Client: The target is the toxin component of a Treponema toxin-antitoxin system: MMVVHGKFEWDSNKNEINIKKHGLSFDAILEVFNDPYFIEKIDIEHSTLKEERLIGIGSLNGFVIITIVYTERDRTRLISSRLATKKEEAFYYEQRKNFNC

My starting antibody Fv, numbered sequentially along each chain, is: VH: QVQLVQSEAEVKKPGSSVKVSCKASGGDFTKYNLSWVRQAPGQGLEWMGGINPRFGVANYAQKFQGRVTITADKSTSTAYMELSSLRSEDTAVYYCARFDVNEEGKAKLALDYWGQGTLVTVSS VL: DIQMTQSPSSLSASVGDRVTITCRASQSIGHLLNWYQQKPGKAPKLLIYAASTLDSGVPSRFSGSGSGTDFTLTISSLQPEDFATYYCQQVSSVSETFGQGTKVEIK

Backbone model:
């Protein structure tokens, strides 16, 4: 079932899997997209000619770095979300450091 | 077990600064965040700010922006909170607490270990 | 800023009573709501995180429910050691805002 939440949407089954697997519901992490240091890149491994998947890395509350897999349609469709790995977290803070010089 | 031990109580004059320490033991100081929370006498809990010790990145509540500085020394596993331009309304117990992010691979996002608190009294 | 409103601000209860404390967020915070217990002269103690998950070692008489903006802490049968002040906390935003607290006193 597709859930719509403002400019976001997601499959309710994928949300339930994400909660069980990662401890995060999609509605709890939406503020990550408002992080001024949010990093977006193409998920080359999982993108297809018909659907480009994106990987976002950003801060939830200034302390918790979150990795989000999503695709852009009329709304932003969330696919999965988890705590960033140590490498992803380091990448995030290195890029943030460059913004602030 | 994670343990947070804070510096001793202090008495300060208005206009001065205070620096409270929080020494962590029993865990990996670089694997969690630390938050600072204060409590004025008879009042509730007030979040002041926090730090990610691995990267040295601090965030502050808007109310304290410009007066508070939070730092960490990885070599001694110690975090510090310095509050400047003290006023009588800054009289409070100041707590440090571990902001635990990860529980067995899942997000937790909670203050699960607290220091004993440091009383700072601001009086003329 | 996300504001957290607890109610009631205080209550009196007897041992064995069912106690319910509520917390309302000014905007949706999903499930990112924690509950803490604090006794006089002591640091707060985590009871519940993620709205409904009991921290290790917390008695099963404590339970949490809710999501979005409305949350409830329930003590199913109040014990003598449960007379304390309880705080909710949202962790969805940078300002980790606490509710003003609910004092549970012996009747």
């Amino acid at each position: 079932m597709m859930v719509v939440h403002g400019k976001f949407e997601w499959d309710s089954n994928k949300n339930e899997i994400n909660i069980k697997k990662h401890g995060l519901s999609f509605d709890a992490i939406l503020e990550v997209f408002n992080d001024p240091y949010f990093i977006e890149k193409i998920d080359i491994e999982h993108s297809t000619l018909k659907e480009e998947r994106l990987i976002g890395i950003g801060s939830l509350n200034g302390f918790v770095i979150i990795t989000i897999v999503y695709t852009e349609r009329d709304r932003t469709r969330l696919i999965s979300s988890r705590l960033a790995t140590k490498k992803e977290e380091a990448f995030y803070y290195e890029q943030r450091k460059n913004f602030n010089c | 077990q994670v343990q947070l031990v804070q510096s001793e109580a202090e008495v300060k004059k208005p206009g001065s600064s205070v620096k409270v320490s929080c020494k962590a033991s029993g865990g990996d100081f670089t694997k969690y965040n630390l938050s600072w929370v204060r409590q004025a006498p008879g009042q509730g809990l007030e979040w002041m700010g926090g730090i990610n010790p691995r990267f040295g990145v601090a965030n502050y509540a808007q109310k304290f922006q410009g007066r508070v500085t939070i730092t960490a020394d990885k070599s001694t596993s110690t975090a510090y909170m310095e509050l400047s331009s003290l006023r009588s309304e800054d009289t409070a117990v100041y707590y440090c607490a571990r902001f635990d992010v990860n529980e067995e691979g899942k997000a937790k996002l909670a203050l699960d270990y607290w220091g004993q608190g440091t009383l700072v009294t601001v009086s003329s | 800023d996300i504001q957290m409103t607890q109610s009631p601000s205080s209550l009196s209860a007897s041992v064995g009573d069912r106690v319910t404390i509520t917390c309302r967020a000014s905007q949706s915070i999903g499930h990112l709501l924690n509950w803490y217990q604090q006794k006089p002269g002591k640091a707060p103690k985590l009871l519940i995180y993620a709205a409904s998950t009991l921290d290790s070692g917390v008695p099963s008489r404590f339970s949490g429910s809710g999501s979005g903006t409305d949350f409830t802490l329930t003590i199913s049968s109040l014990q003598p050691e449960d007379f304390a002040t309880y705080y909710c906390q949202q962790v969805s935003s940078v300002s980790e805002t606490f509710g003003q607290g609910t004092k549970v006193e012996i009747k």

Consultant: The structures and binding effects I describe, however plausible, are predictions rather than measurements.

Client: I'm worried heavy G50R, R54V and L109E might wreck binding. Should I be?

Consultant: Yes, binding is predicted to worsen greatly. Originally, heavy G50 grazes target F63, heavy R54 forms a salt bridge with target E89, and heavy L109 rests against target V64. The candidate has no reliable pose. Charges beside hydrophobic residues may be costly, but no single substitution can be blamed.

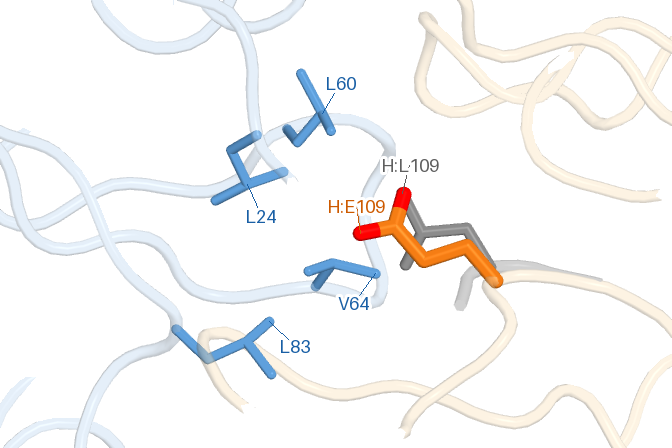
Heavy L109E, overlaid on the earlier pose near target L24, L60, V64 and L83, with the old side chain gray, the new orange and the target's residues blue. Dashes in these pictures mark polar contacts in a single prediction; the text counts only contacts that most of the models share.

Client: Would heavy G50Y alone outcompete the starting design?

Consultant: No, it is predicted to lose badly. The complex cannot be modelled confidently, but glycine has no side chain, so I infer that bulk beside target F63 disturbs the fit.

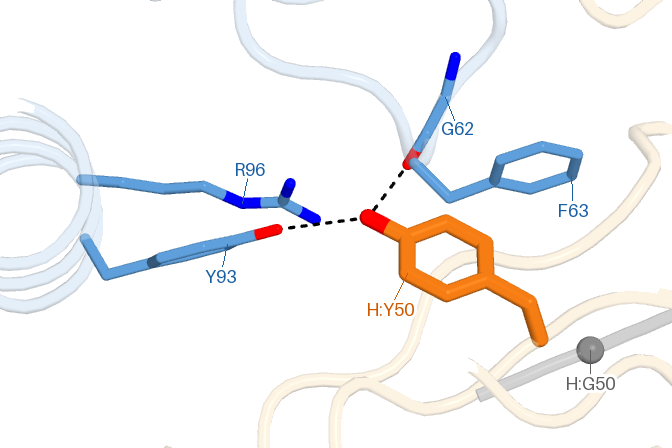
Heavy G50Y with target G62, F63, Y93 and R96.

Client: Does a candidate with heavy N102P and L109T bind less well?

Consultant: Yes, less well in the prediction. The original residues touch target L83 and V64 respectively, and the new pose is uncertain. Proline may constrain the loop, or threonine may be too polar for that patch.

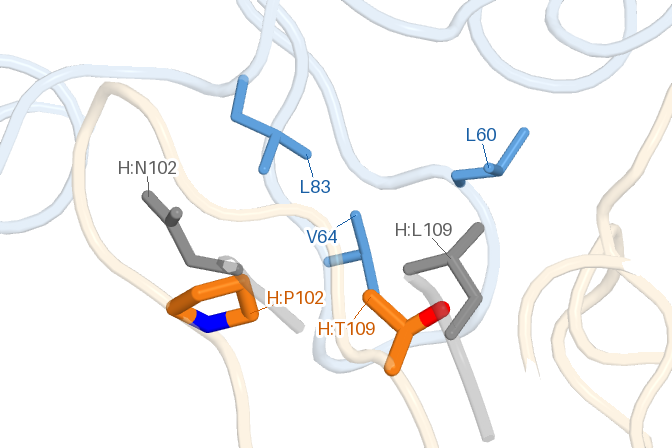
Heavy N102P and L109T with target L60, V64 and L83.

Client: Do heavy V57E, V101Y and L109V strengthen or weaken the complex?

Consultant: Neither, as modelled, so the start remains the current lead. Heavy E57 keeps target Y93 and adds a salt bridge to target R96. Heavy Y101 trades target L83 for a hydrogen bond to target E89, and both it and heavy V109 still touch target V64. Heavy N52 and R54 lose their bonds to target E89, perhaps cancelling the gains.

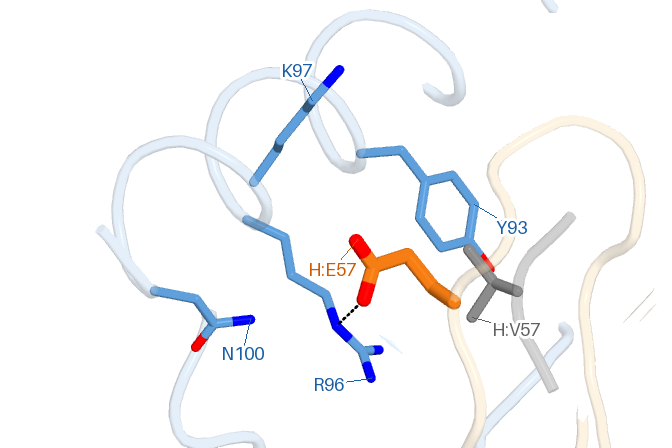
Heavy V57E with target Y93 and R96.

Client: Could you help me understand how heavy A107V affects recognition?

Consultant: Predicted recognition improves, making this the current lead. Like alanine, valine sits against target L24 and L83, and probably fills that hydrophobic spot better. Light S28 also gains contact with target D27. The improvement comes despite lost polar bonds to target K20, H22 and E89 in this model.

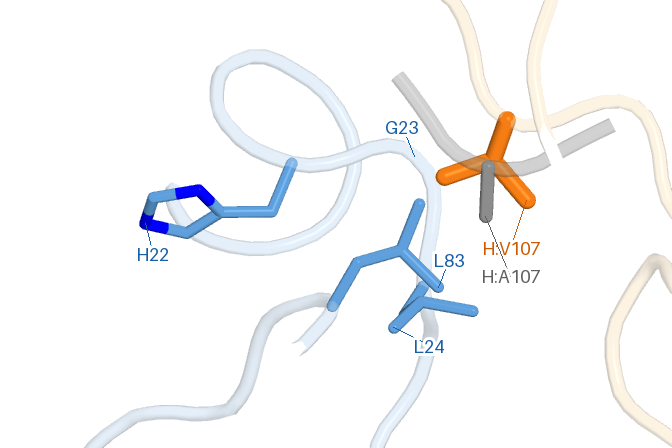
Heavy A107V with target H22, L24 and L83.

Client: Should I worry that light S28D, I29M and L32G might wreck binding?

Consultant: Yes, predicted binding falls sharply, leaving no dependable pose. In the current lead, light S28 hydrogen-bonds to target D27, while light L32 lies against target A28 and light I29 grazes it. Aspartate could repel target D27, and glycine removes a hydrophobic contact.

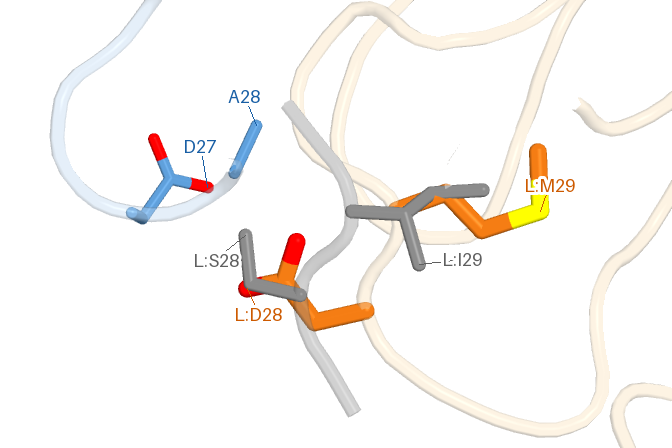
Light S28D and I29M with target D27 and A28.

Client: Would heavy F55V with V57L outcompete the current lead?

Consultant: No, I expect it to lose. In CDR-H2, heavy F55 spans target E89, A90 and Y93, whereas valine reaches only the tyrosine. Heavy L57 keeps target Y93 and adds R96, but that may not make up for losing a broad ring against this helix.

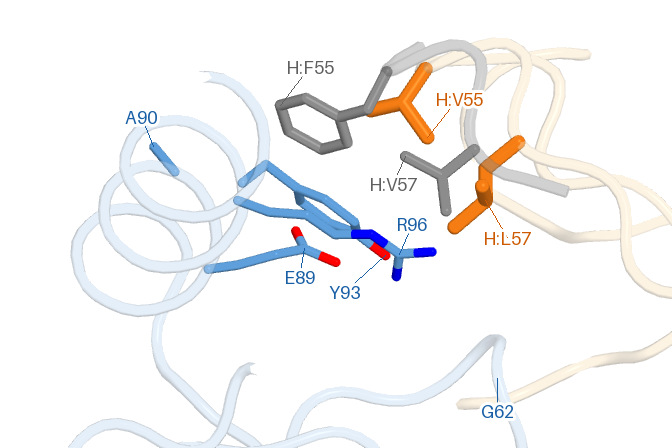
Heavy F55V and V57L with target E89, A90, Y93 and R96.

Client: Does combining heavy S35I and G50Y with light G30V give poorer binding?

Consultant: Yes, much poorer by prediction. Both new heavy residues press against target F63, and heavy Y50 replaces heavy N59 in bonding to the backbone of target G62. Light V30 makes fuller contact with target D27 and A28, while light S28 loses its hydrogen bond. These contacts don't explain the drop, though heavy G50Y also fares badly alone.

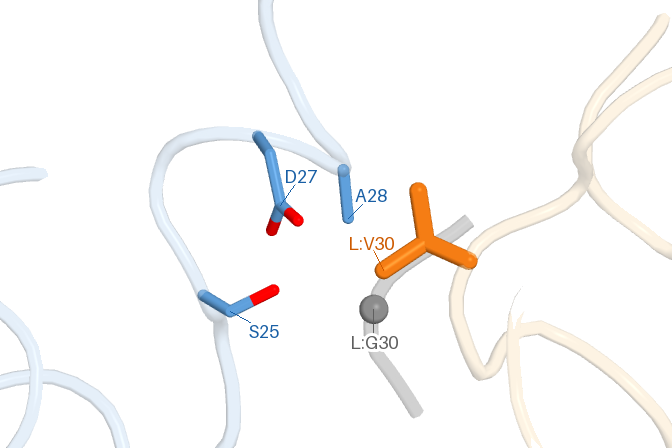
Light G30V with target S25, D27 and A28.

Client: Does light L32Q strengthen or weaken the complex?

Consultant: It greatly weakens the modelled complex. No trustworthy pose emerges, but this CDR-L1 leucine normally covers target A28, whose methyl group probably suits a hydrophobic partner better than a polar amide.

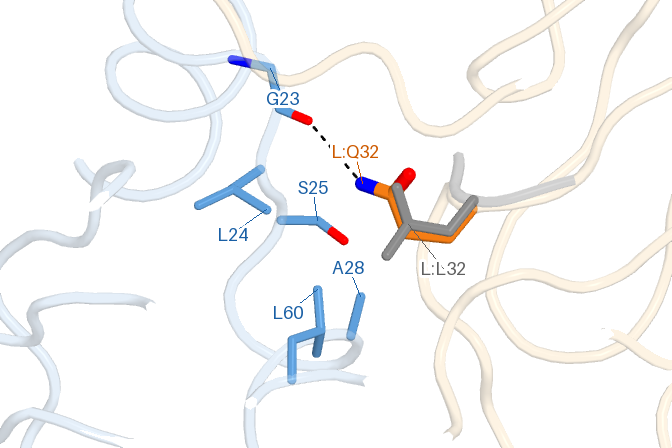
Light L32Q with target L24, A28 and L60.

Client: I wonder how light G30S affects recognition.

Consultant: Recognition is predicted to improve, and this becomes the current lead. Glycine only skims the target, whereas serine nestles against target D27 and A28 and takes over the hydrogen bond to that aspartate from light S28. A small hydrogen-bond donor seems to suit this spot. Heavy R54 also regains its salt bridge with target E89.

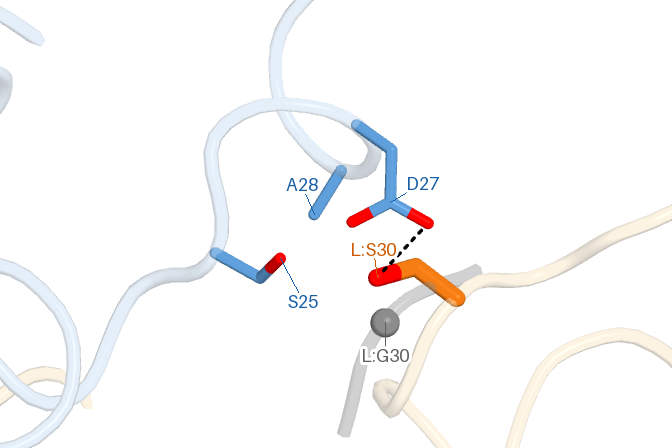
Light G30S with target S25, D27 and A28.

Client: I'm worried about heavy N52F and F99Y with light V94L. Should I be?

Consultant: Yes, binding is predicted to worsen. Both heavy positions gain on previously marginal contacts: heavy F52 meets target E89 and Y93, and heavy Y99 hydrogen-bonds to target N61. Light L94, however, largely loses valine's contact with target N61. The contacts offer no clear cause.

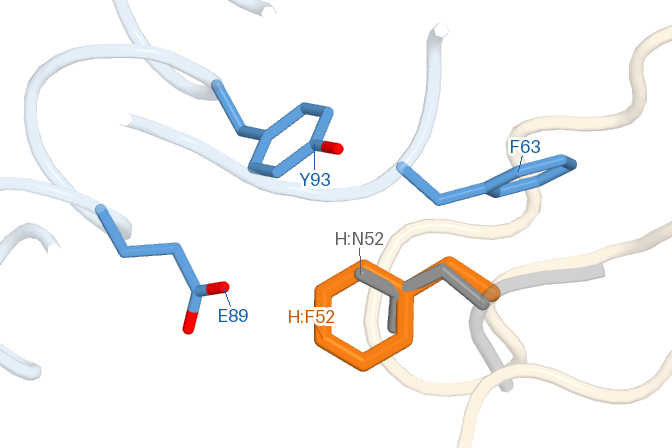
Heavy N52F with target F63, E89 and Y93.

Client: Would heavy F55Y with light S92Y outcompete the current lead?

Consultant: Yes, the prediction says it would, so both carry forward. Heavy Y55 keeps a ring against target E89 and Y93, although heavy R54 loses its salt bridge. Light S92 only brushes target L60 and N61, while tyrosine reaches target A28 and E31. That added surface may help, but neither substitution is tested alone.

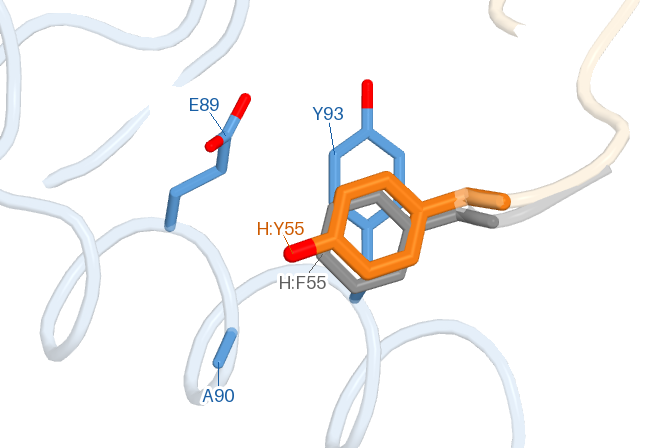
Heavy F55Y with target E89, A90 and Y93.

Client: Does the heavy E104G candidate bind less well?

Consultant: No, about as well in the model. Neither residue at this CDR-H3 position makes lasting contact with the target, and the glutamate stays.

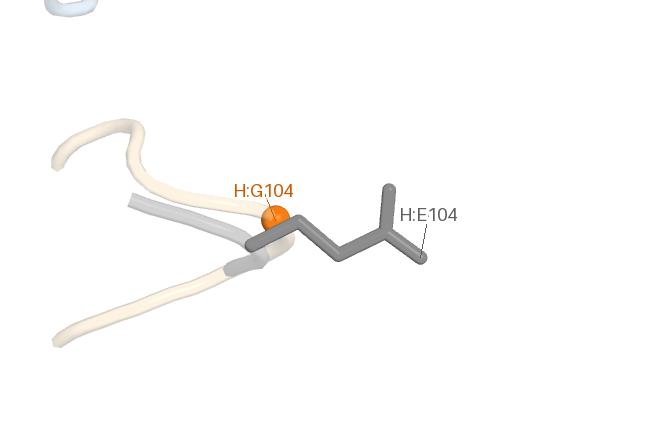
Heavy E104G, with no target residue close enough to draw.

Client: Do heavy K31D and F99L with light E96M strengthen or weaken the complex?

Consultant: They are predicted to strengthen it, and all join the current lead. Heavy K31 puts a positive charge near target K86, where aspartate instead forms a salt bridge. Heavy L99 and light M96 both settle against target F63, replacing residues that scarcely engage the target. Charge pairing and hydrophobic enclosure may both contribute, even though positive heavy R54 now lies near target K86.

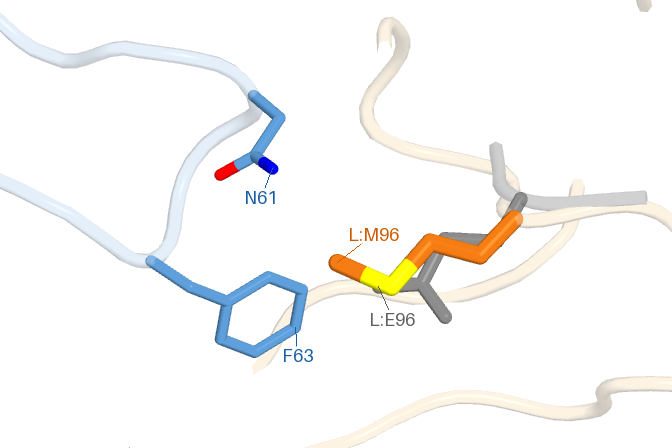
Light E96M with target N61 and F63.

Client: Can you explain the effect of heavy G56D on recognition?

Consultant: Predicted recognition is essentially the same. Neither glycine nor aspartate steadily engages the target from this CDR-H2 position, so the current lead stands.

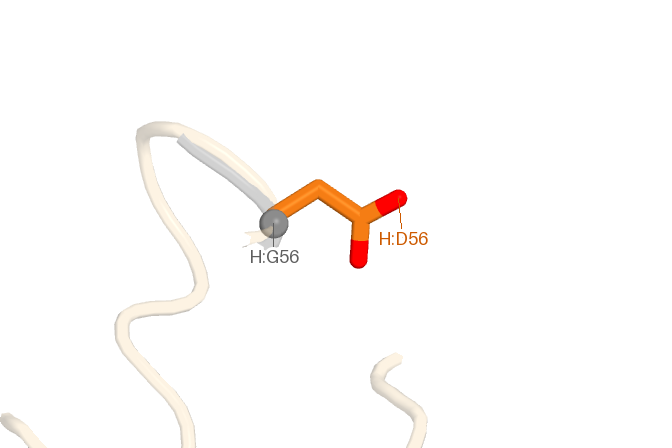
Heavy G56D, with no target residue close enough to draw.

Client: Should I worry that light V94S might wreck binding?

Consultant: No, it seems to leave predicted binding alone. Valine leans on target N61, while serine only grazes target N61 and F63, suggesting that this contact contributes little. The current lead keeps valine.

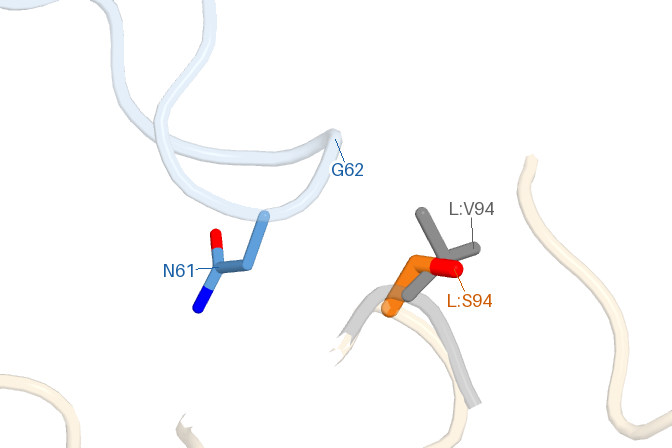
Light V94S with target N61 and G62.

Client: Would heavy N33F, G50Y and V107Y together outcompete the current lead?

Consultant: No, they are expected to lose by a wide margin. Heavy F33 and Y50 close in on target F63, and heavy Y107 extends beyond valine's contacts to target L60, V64 and I66. Meanwhile, heavy W47 and N59 lose target F63, and heavy V101 loses target V64. The large rings may displace existing packing, with heavy G50Y again a suspect.

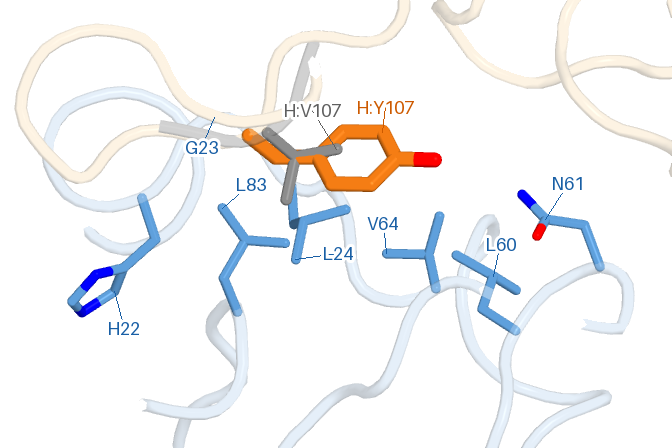
Heavy V107Y with target H22, L24, L60, V64 and L83.

Client: Which design is best overall?

Consultant: The one with heavy K31D, F55Y, F99L and A107V and light G30S, S92Y and E96M. It has a confidently modelled interface and is predicted to bind far better than the start: VH: QVQLVQSEAEVKKPGSSVKVSCKASGGDFTDYNLSWVRQAPGQGLEWMGGINPRYGVANYAQKFQGRVTITADKSTSTAYMELSSLRSEDTAVYYCARLDVNEEGKVKLALDYWGQGTLVTVSS VL: DIQMTQSPSSLSASVGDRVTITCRASQSISHLLNWYQQKPGKAPKLLIYAASTLDSGVPSRFSGSGSGTDFTLTISSLQPEDFATYYCQQVYSVSMTFGQGTKVEIK

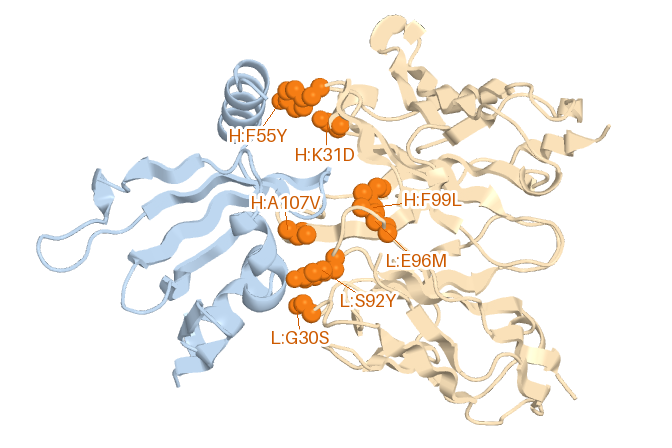
The final complex, with the target pale blue, the binder pale orange and substituted side chains as orange spheres.

Client: What does this target want from a binder?

Consultant: The predictions favor hydrophobic side chains around target F63, supplied by heavy W47, heavy L99 and light M96. They favor moderately sized ones along target L24, V64 and L83, from heavy V101, V107 and L109. Around target D27, A28 and E31, they prefer a small hydrogen-bond donor at light 30, leucine at light 32 and tyrosine at light 92. An aromatic ring at heavy 55 suits target Y93, and an acid at heavy 31 complements target K86. Of the retained substitutions, only heavy A107V and light G30S show their predicted benefit individually.

Heavy 56, heavy 104 and light 94 tolerate the single substitutions tried. The predictions argue against bulk at heavy 50, against glycine or glutamine at light 32 and, less certainly, against polar residues at heavy 109.